The target was a DUF6088 family protein from Bacteroides, possibly a single domain of it, and the binder was a nanobody. These binding calls, like the structures behind them, were computed and never measured.

Target sequence: MGANSSYKAMYDIVEHAKEGTIFIPDDFTTCGTPDAVRSGLSRLCRNGKLCRFAKGIYYIPTYDKWDGTQREPSLDAIALKIAQRDNARVIPTGAYALNKLGLSTQSGGKE

Starting nanobody: QVQLVESGGGLVQPGRSLRLSCAASGYTISTRSMAWYRQAPGKQRELVASIDSDGNTGYADSVKGRFTISRDNGKNTVYLQMNSLKPEDTAVYYCNVRLYDYWGQGTQVTVSS

Predicted starting complex, target first:
């Protein structure tokens, strides 16, 4: 898939995604090479189609209904997106599954 | 290409109602915030009403209680119901996709006796 085809594929994904959607490069692996995806994300930002929250984290902004200002996603939403990426990358093992189940209920001891 | 077409404007007496429509073609609006703006002669364009992709709405103080924005994603269209119109509402009304610079040509609303 050529560079223009990669950008077009990424643009189409962003246009069909709901406002407030958070994107990371992993969301575009079907669109092209890592370099093409990085270039495409940079171009989408320059063209005003996405906003960058941080390195490797992009979003479609929403707007405050009271004052009309553009809003960033919440830290909770970003954390959830990163957690979902990490789960998709993890090769499941019994030890990992047990640790994951314990994350939100940590014993309260130092570790 | 992307087109936003406003309609429903006209000349009406104070106290009457109008319903504006904004039909989009070449772009599916269901995933985006939409807004109505207005611009009176010699004034800056001002936000009148907004609606997000979940249907949450916001209004300028000057129109609250009188205007209602709505959307019909199946018709790819946004509406502005304008009740109890006042001479101060006289303006060209524009619809816009908030994230993008997609604007219609506008529709004139004139409220005069």
């Amino acid at each position: 898939m050529g560079a223009n085809s990669s950008y077009k594929a990424m643009y189409d994904i962003v246009e069909h995604a709901k406002e407030g959607t958070i994107f990371i490069p992993d969301d575009f692996t079907t669109c092209g090479t890592p370099d093409a995806v990085r270039s495409g994300l940079s171009r989408l930002c320059r063209n005003g189609k996405l906003c960058r929250f941080a390195k490797g984290i992009y979003y479609i902004p929403t707007y405050d209904k009271w004052d009309g200002t553009q809003r960033e996603p919440s830290l909770d939403a970003i954390a959830l997106k990163i957690a979902q990426r990490d789960n998709a990358r993890v090769i499941p093992t019994g030890a990992y599954a047990l640790n994951k189940l314990g994350l939100s209920t940590q014993s309260g001891g130092k570790e | 290409q992307v087109q936003l077409v406003e309609s429903g404007g006209g000349l009406v007496q104070p106290g009457r109602s109008l319903r504006l429509s904004c039909a989009a073609s070449g772009y599916t609006i269901s995933t985006r915030s939409m807004a109505w703006y207005r611009q009176a002669p010699g004034k800056q364009r001002e936000l009148v009403a907004s609606i997000d992709s979940d249907g949450n709405t916001g209004y300028a103080d000057s129109v609250k209680g009188r205007f209602t924005i709505s959307r019909d994603n199946g018709k790819n269209t946004v509406y502005l119901q304008m009740n109890s119109l006042k001479p101060e509402d006289t303006a060209v009304y524009y619809c816009n996709v908030r994230l993008y610079d997609y604007w219609g040509q506008g529709t004139q609303v004139t409220v005069s006796s």

Residues are numbered sequentially along each chain, without an antibody numbering scheme. The site on the target took in a helix and loop from Tyr11 to Glu19, a stretch from Gly48 to Cys51, and the strands and loops between Ile60 and Gln70. The nanobody's CDR1 (around positions 26–33) and CDR2 (52–59) met at target Glu19, while CDR3 (98–102) reached from the helix to target Tyr63. Every swap below was made in the binder, on the best design so far.

The first step was D52L/G58S/R98Q. Asp52 sat near the like-charged target Glu19, Gly58 grazed Lys65, and Arg98 lay against Tyr63 while hydrogen-bonding to the Gly68 backbone. Bearing these swaps, the binder was predicted to bind less strongly. It had no reliable pose, so new contacts could not be read, though the shorter glutamine may have fallen short of Gly68.

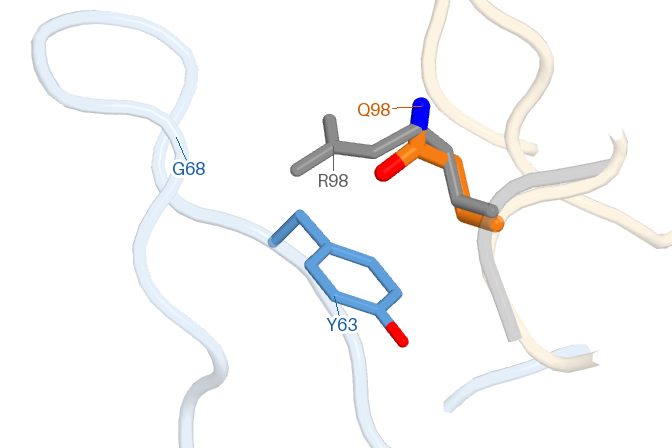
R98Q near target Tyr63 and Gly68, overlaid on the earlier pose, with the old side chain gray, the new one orange and target residues blue. Only one of the repeated predictions is pictured each time, with dashes for its possible hydrogen bonds; the text goes by what most predictions agree on, which may be fewer bonds.

Next came R32K/D52S/L99F. Arg32 hydrogen-bonded to the backbone of target Val14 and Ala17 and rested on Ile60, Asp52 neighboured Glu19, and Leu99 touched Pro61. Predicted affinity for the target: worsened. The placement was uncertain. Lysine keeps arginine's charge but lacks the flat, branched tip that can bridge backbone carbonyls, one possible cause.

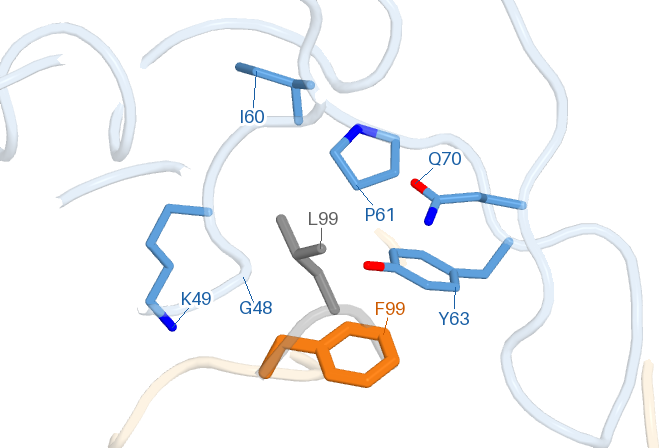
L99F beside target Lys49, Pro61 and Tyr63.

R32K/G58Y/Y100R changed the backbone-binding Arg32, Gly58 beside target Lys65, and Tyr100, which hydrogen-bonded to Glu15 and leaned on it and Lys49. Here's what the set did: it lowered predicted affinity. No dependable pose emerged. R32K was common to this step and the previous one, which made it a suspect without isolating it.

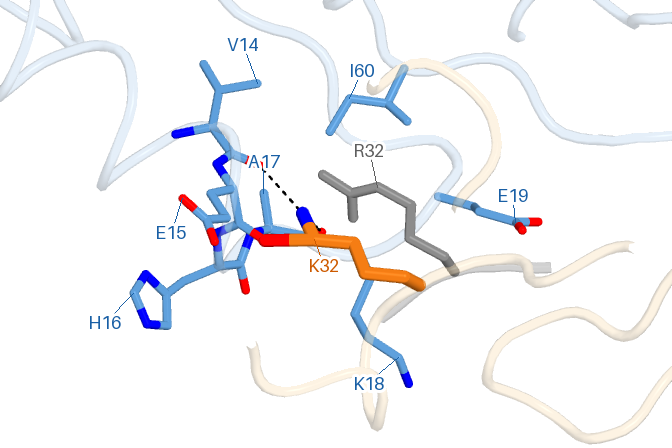
R32K among target Val14, Ala17 and Ile60.

In T31N/L99E/Y100F, the outgoing Thr31 lay against target Ala17 and Lys18, with a backbone-to-backbone bond to Glu19. Leu99 met Pro61, and Tyr100 met Glu15 and Lys49. Introduced into the binder, these swaps compromised computed affinity and left the pose unsettled. Phenylalanine has no hydroxyl to offer Glu15, and glutamate probably suited the nonpolar proline poorly.

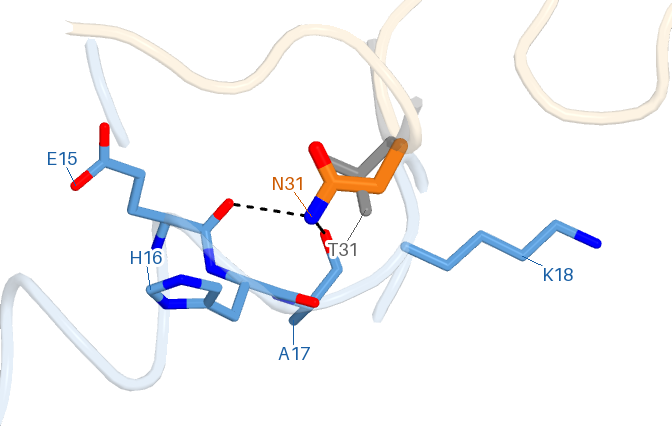
T31N next to target Ala17 and Lys18.

R32H/D52N/L99I followed, altering the residues that faced the target's Val14 and Ala17 backbone, Glu19 and Pro61, respectively. On this prediction, binding would be weaker. The model gave no trustworthy arrangement. Histidine, shorter than arginine and mostly neutral, may have been unable to keep the backbone bonds.

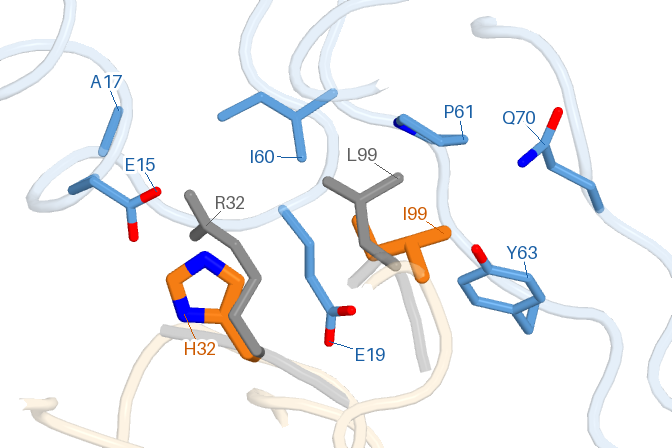
L99I and R32H overlaid on the earlier pose, near target Ala17, Ile60 and Pro61.

T31A/R32L/Y102H replaced both CDR1 residues along target Ala17, plus Tyr102, which hydrogen-bonded to target Tyr11. In a word, the predicted result was worse. The binder's position was unresolved, perhaps because a leucine side chain cannot donate hydrogen bonds as Arg32 did.

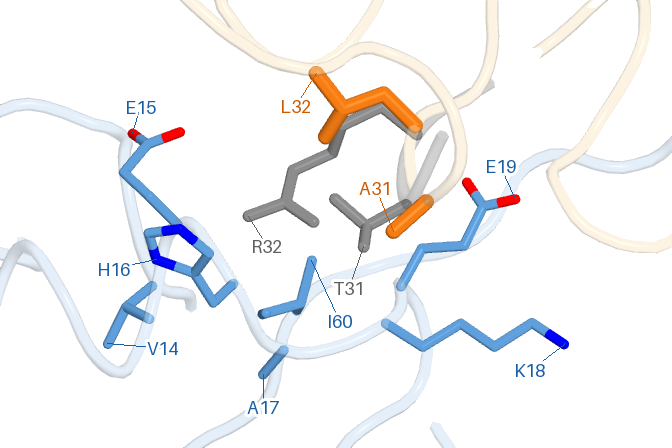
R32L and T31A overlaid on the earlier pose, along target Val14 to Glu19.

The next step was S53E/D54G/L99I. Ser53 touched target Lys18 and held Glu19 through both backbone and side chain, Asp54 formed a salt bridge with Lys18, and Leu99 touched Pro61. With these swaps, the binder was expected to bind less strongly, and no firm pose was found. Placing an acid beside Glu19 while deleting the partner of Lys18 plausibly spoiled the charge match.

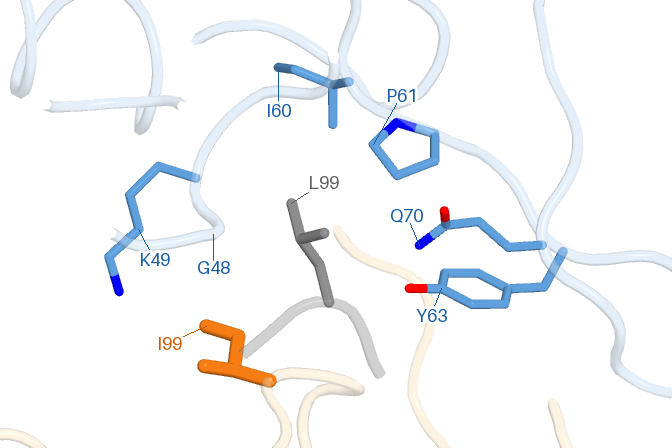
L99I overlaid on the earlier pose, near target Ile60, Pro61 and Tyr63.

T57P/G58W/Y59N rewrote the end of CDR2, where Thr57 and Gly58 only brushed target Lys65 and Tyr59 had no lasting contact. Predicted affinity: improved, and all three swaps were carried forward. Trp58 spread over target Trp66, Asp67 and Gly68 and hydrogen-bonded to the Trp66 backbone, while binder Tyr27 lost its bond to Glu15. Pro57 and Asn59 made no consistent contact. The broad indole ring was the likeliest contributor, although its neighbours might have helped shape the loop.

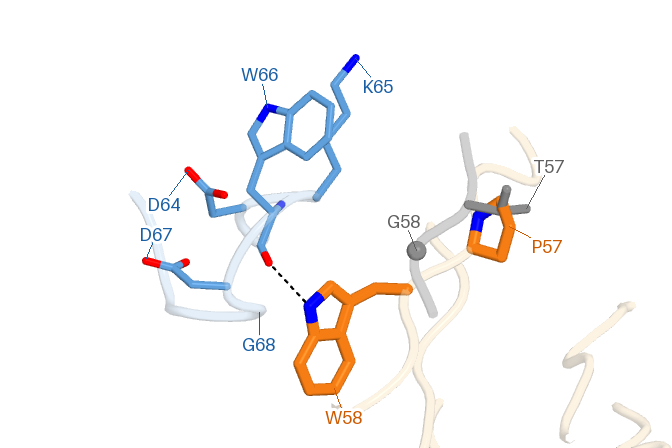
G58W and T57P beside the target stretch from Asp64 to Gly68.

Then came G26V/R32K/S53R. Gly26 had no regular partner, Arg32 still held the target's Val14 and Ala17 backbone, and Ser53 held Glu19. The effect was a sharp drop in predicted affinity, with no credible pose. Arginine complements Glu19 in charge, but may have been too bulky for the serine's place, and Arg32 was again missing.

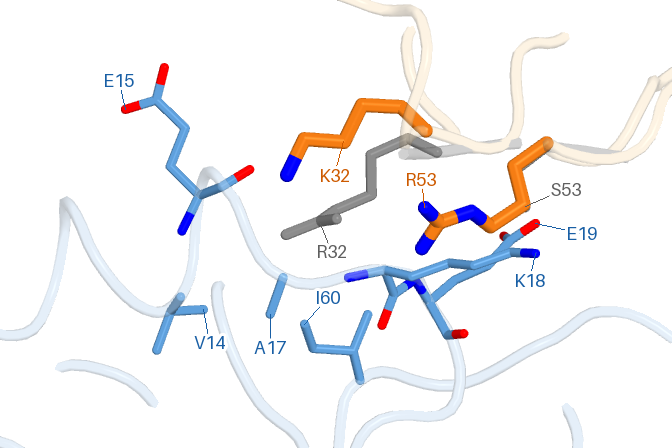
R32K and S53R overlaid on the earlier pose, near target Val14, Ala17 and Glu19.

L99F was tried alone, at the CDR3 leucine that touched target Pro61. Introduced into the binder, it improved computed affinity and was kept. Phe99 contacted Gly48, Lys49, Leu50, Cys51, Pro61 and Tyr63, and its backbone hydrogen-bonded to Tyr63, though binder Tyr102 lost its bond to Tyr11. The ring apparently filled a patch that leucine had only skimmed. Its earlier poor showing probably reflected its companion swaps or the different background.

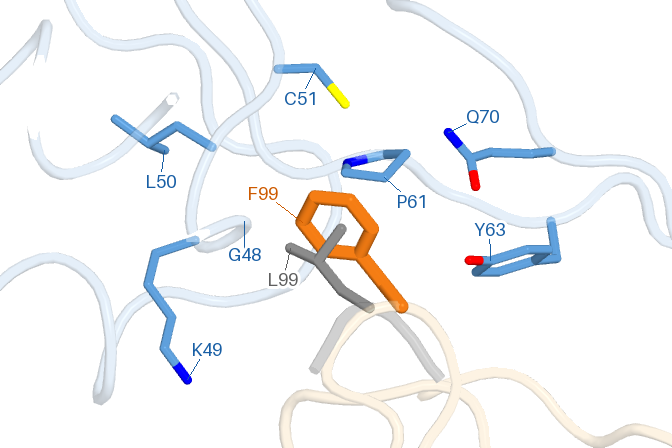
L99F among target Gly48 to Cys51, Pro61 and Tyr63.

D52N was also tested alone, with Asp52 by now only just reaching target Glu19. On this prediction, binding would be much weaker. The pose became unreliable. Removing a negative charge near a glutamate might have seemed harmless, and the contacts did not explain the loss.

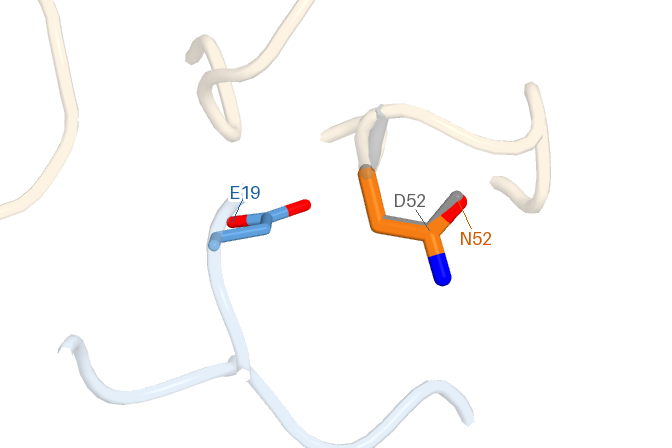
D52N overlaid on the earlier pose, beside target Glu19.

D52H/S53H/F99E changed Asp52 and Ser53, both at target Glu19, and Phe99 in the patch around Pro61. Summed up, the prediction was far worse, with no clear placement. Histidines may have crowded Glu19, and glutamate would have put a charge where the aromatic ring had fitted.

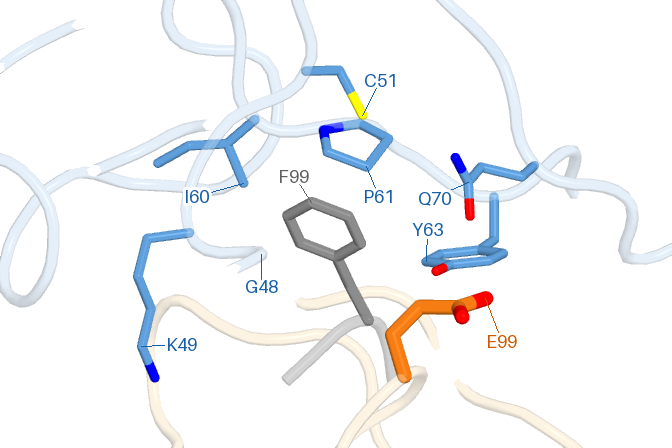
F99E overlaid on the earlier pose, near target Cys51, Pro61 and Tyr63.

Y27W/R98K/Y100R came next. Tyr27 grazed target Glu15, Arg98 met Tyr63 and the Gly68 backbone, and Tyr100 now lay on Lys49 and bonded to its backbone. Bearing these swaps, the binder was predicted to bind with about the same strength, and they were not kept. Arg100 gained a salt bridge to Glu15 and retained the Lys49 contacts, despite their like charges. Lys98 stayed on Tyr63 but lost the Gly68 bond, and Trp27 still only grazed Glu15. Binder Asn56 left Lys65, and Phe99 left Gly48. Gains and losses may have cancelled.

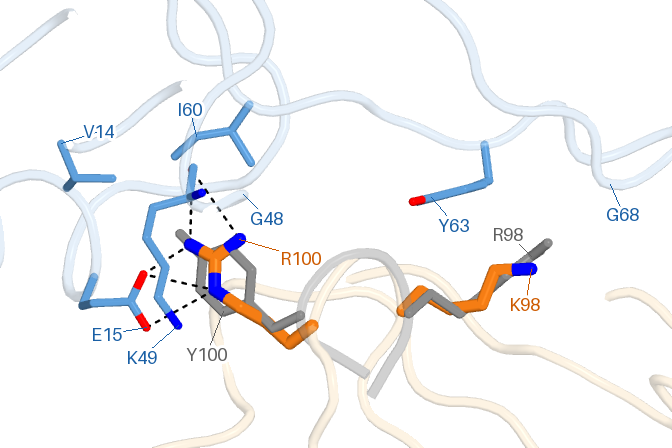
Y100R and R98K with target Glu15, Lys49, Tyr63 and Gly68.

R32I/D54F/Y100H replaced Arg32 at the target's Val14 and Ala17 backbone, Asp54 at Lys18, and Tyr100 at Lys49. Predicted affinity: greatly worsened. No convincing pose remained. Nonpolar side chains at 32 and 54 could supply neither the hydrogen bonds nor the salt bridge, a likely part of the cost.

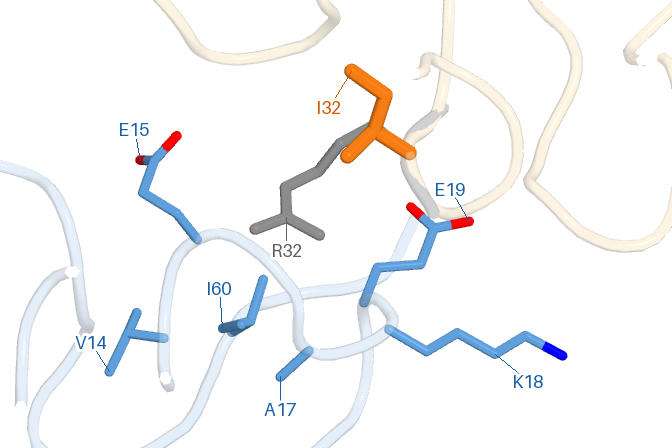
R32I overlaid on the earlier pose, near target Val14, Ala17 and Ile60.

In D52N/N56D/Y100R, the outgoing Asp52 lightly touched target Glu19, Asn56 rested against Lys65, and Tyr100 lay on Lys49. Here's what these did: they raised predicted affinity, and all were carried forward. Arg100 formed a salt bridge with Glu15 and kept the Lys49 backbone bond. Asp56 stayed against Lys65, Asn52 brushed Glu19, Tyr63 and Lys65, and Phe99 lost touch with Gly48.

D52N had fared badly alone, so context mattered. Moving the acid from 52 to 56, toward a lysine, may have helped, though no salt bridge appeared there. Arg100 may also have paid off with Arg98 intact. No single swap could be credited.

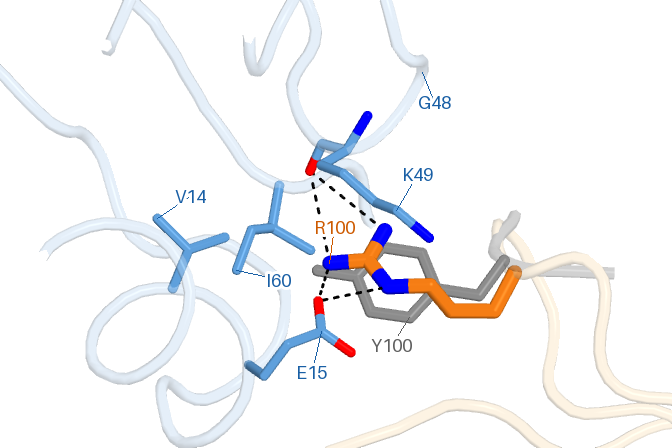
Y100R with target Glu15 and Lys49.

T31E/S33R/W58S followed. Thr31 lay along target Ala17 to Glu19, Ser33 hydrogen-bonded to Glu19 and touched Tyr63, and Trp58 covered Lys65 to Gly68. Together the swaps badly compromised computed affinity, leaving the pose in doubt. Serine could hardly cover the tryptophan's surface, and the longer CDR1 side chains may have disturbed the fit around Glu19.

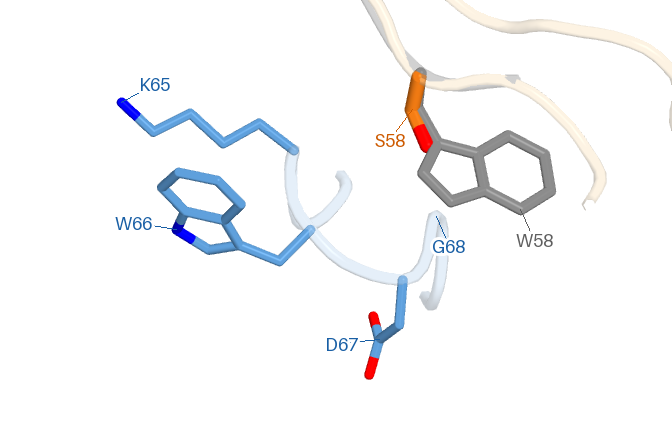
W58S overlaid on the earlier pose, beside target Lys65 to Gly68.

N52D/W58K/R100Y restored two starting residues and put lysine at 58. Asn52 had lightly met target Glu19, Tyr63 and Lys65, Trp58 had covered the Trp66 loop, and Arg100 had paired with Glu15. On this prediction, binding would be far weaker. There was no secure pose. Asp52 and Tyr100 had been tolerated before, pointing to the lost tryptophan, though Asp52 had never been combined with Asp56.

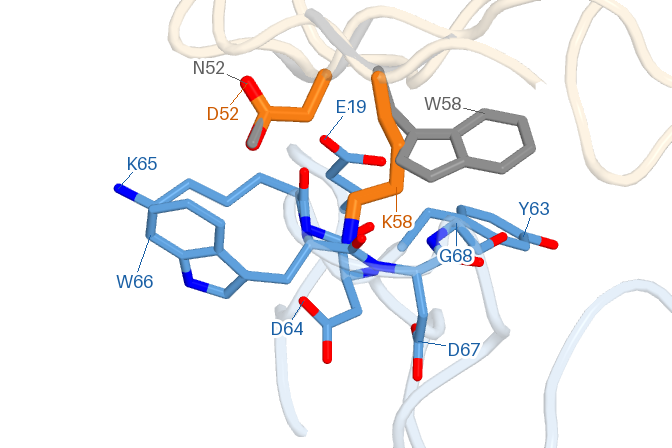
W58K and N52D overlaid on the earlier pose, near target Glu19 and Tyr63 to Gly68.

F99L returned leucine to the position where Phe99 touched target Lys49, Leu50, Cys51, Pro61 and Tyr63. In brief, the predicted outcome was much worse. Leu99 reached only Pro61, and Arg100 lost its bond to the Lys49 backbone, although binder Tyr27 regained its bond to Glu15. The ring seemed both to fill the patch and to position its neighbour.

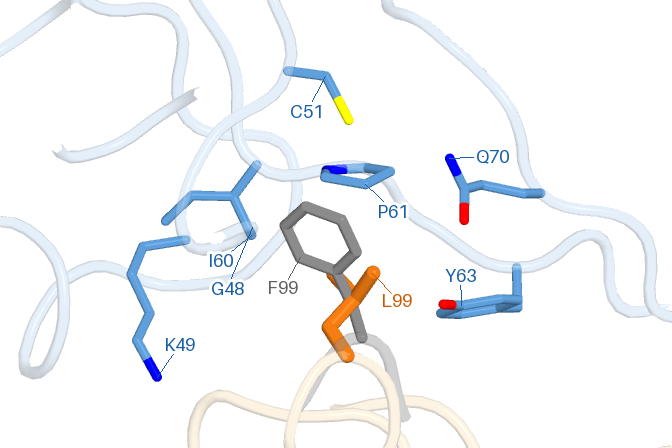
F99L near target Lys49, Cys51, Pro61 and Tyr63.

D56V/R98L/R100V replaced Asp56 at target Lys65, Arg98 at Tyr63 and Gly68, and Arg100 at Glu15 and Lys49. With these swaps, the binder was expected to bind far less strongly, and it could not be placed with confidence. The nonpolar replacements presumably forfeited the salt bridge and the arginines' hydrogen bonds.

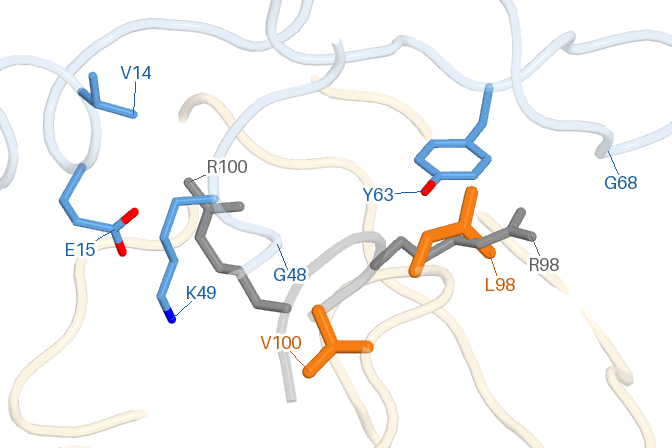
R100V and R98L overlaid on the earlier pose, near target Glu15, Lys49, Tyr63 and Gly68.

The best design overall carried D52N/N56D/T57P/G58W/Y59N/L99F/Y100R. Its modelled interface was confident, and it was predicted to bind far better than the start.

Final nanobody: QVQLVESGGGLVQPGRSLRLSCAASGYTISTRSMAWYRQAPGKQRELVASINSDGDPWNADSVKGRFTISRDNGKNTVYLQMNSLKPEDTAVYYCNVRFRDYWGQGTQVTVSS

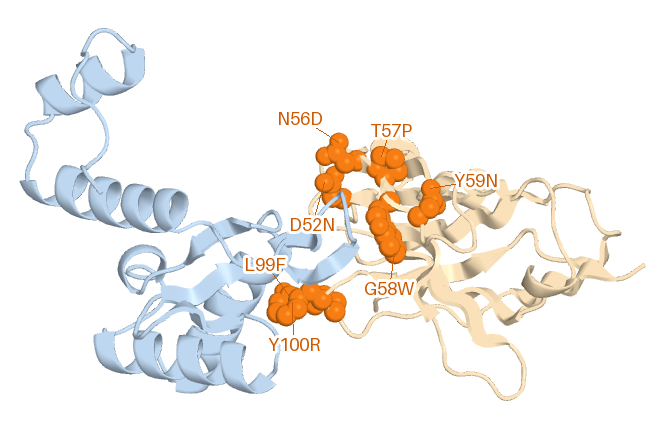
The whole final complex, with the target pale blue, the binder pale orange and the side chains that differ from the start as orange spheres.

Against this target, the predictions favored aromatic bulk at two binder positions. Phe99, filling the patch between target Lys49 and Tyr63, had the firmest support, having been tested alone in both directions. Trp58, covering target Lys65 to Gly68, was supported only through combined swaps.

They also favored keeping a polar core, again judged from grouped changes. Binder Arg32 held the target's Val14 and Ala17 backbone, and Arg98 reached Gly68. The small Thr31, Ser33 and Ser53 gathered around target Glu19, and Asp54 paired with Lys18. Arg100, facing target Glu15, was favored in company with Asn52 and Asp56.

The changes to avoid, on these predictions, were replacing Arg32 even with lysine, putting bulky or charged residues at 33 or 53, giving up the rings at 58 and 99, stripping the charges from 54, 98 and 100, and making D52N on its own.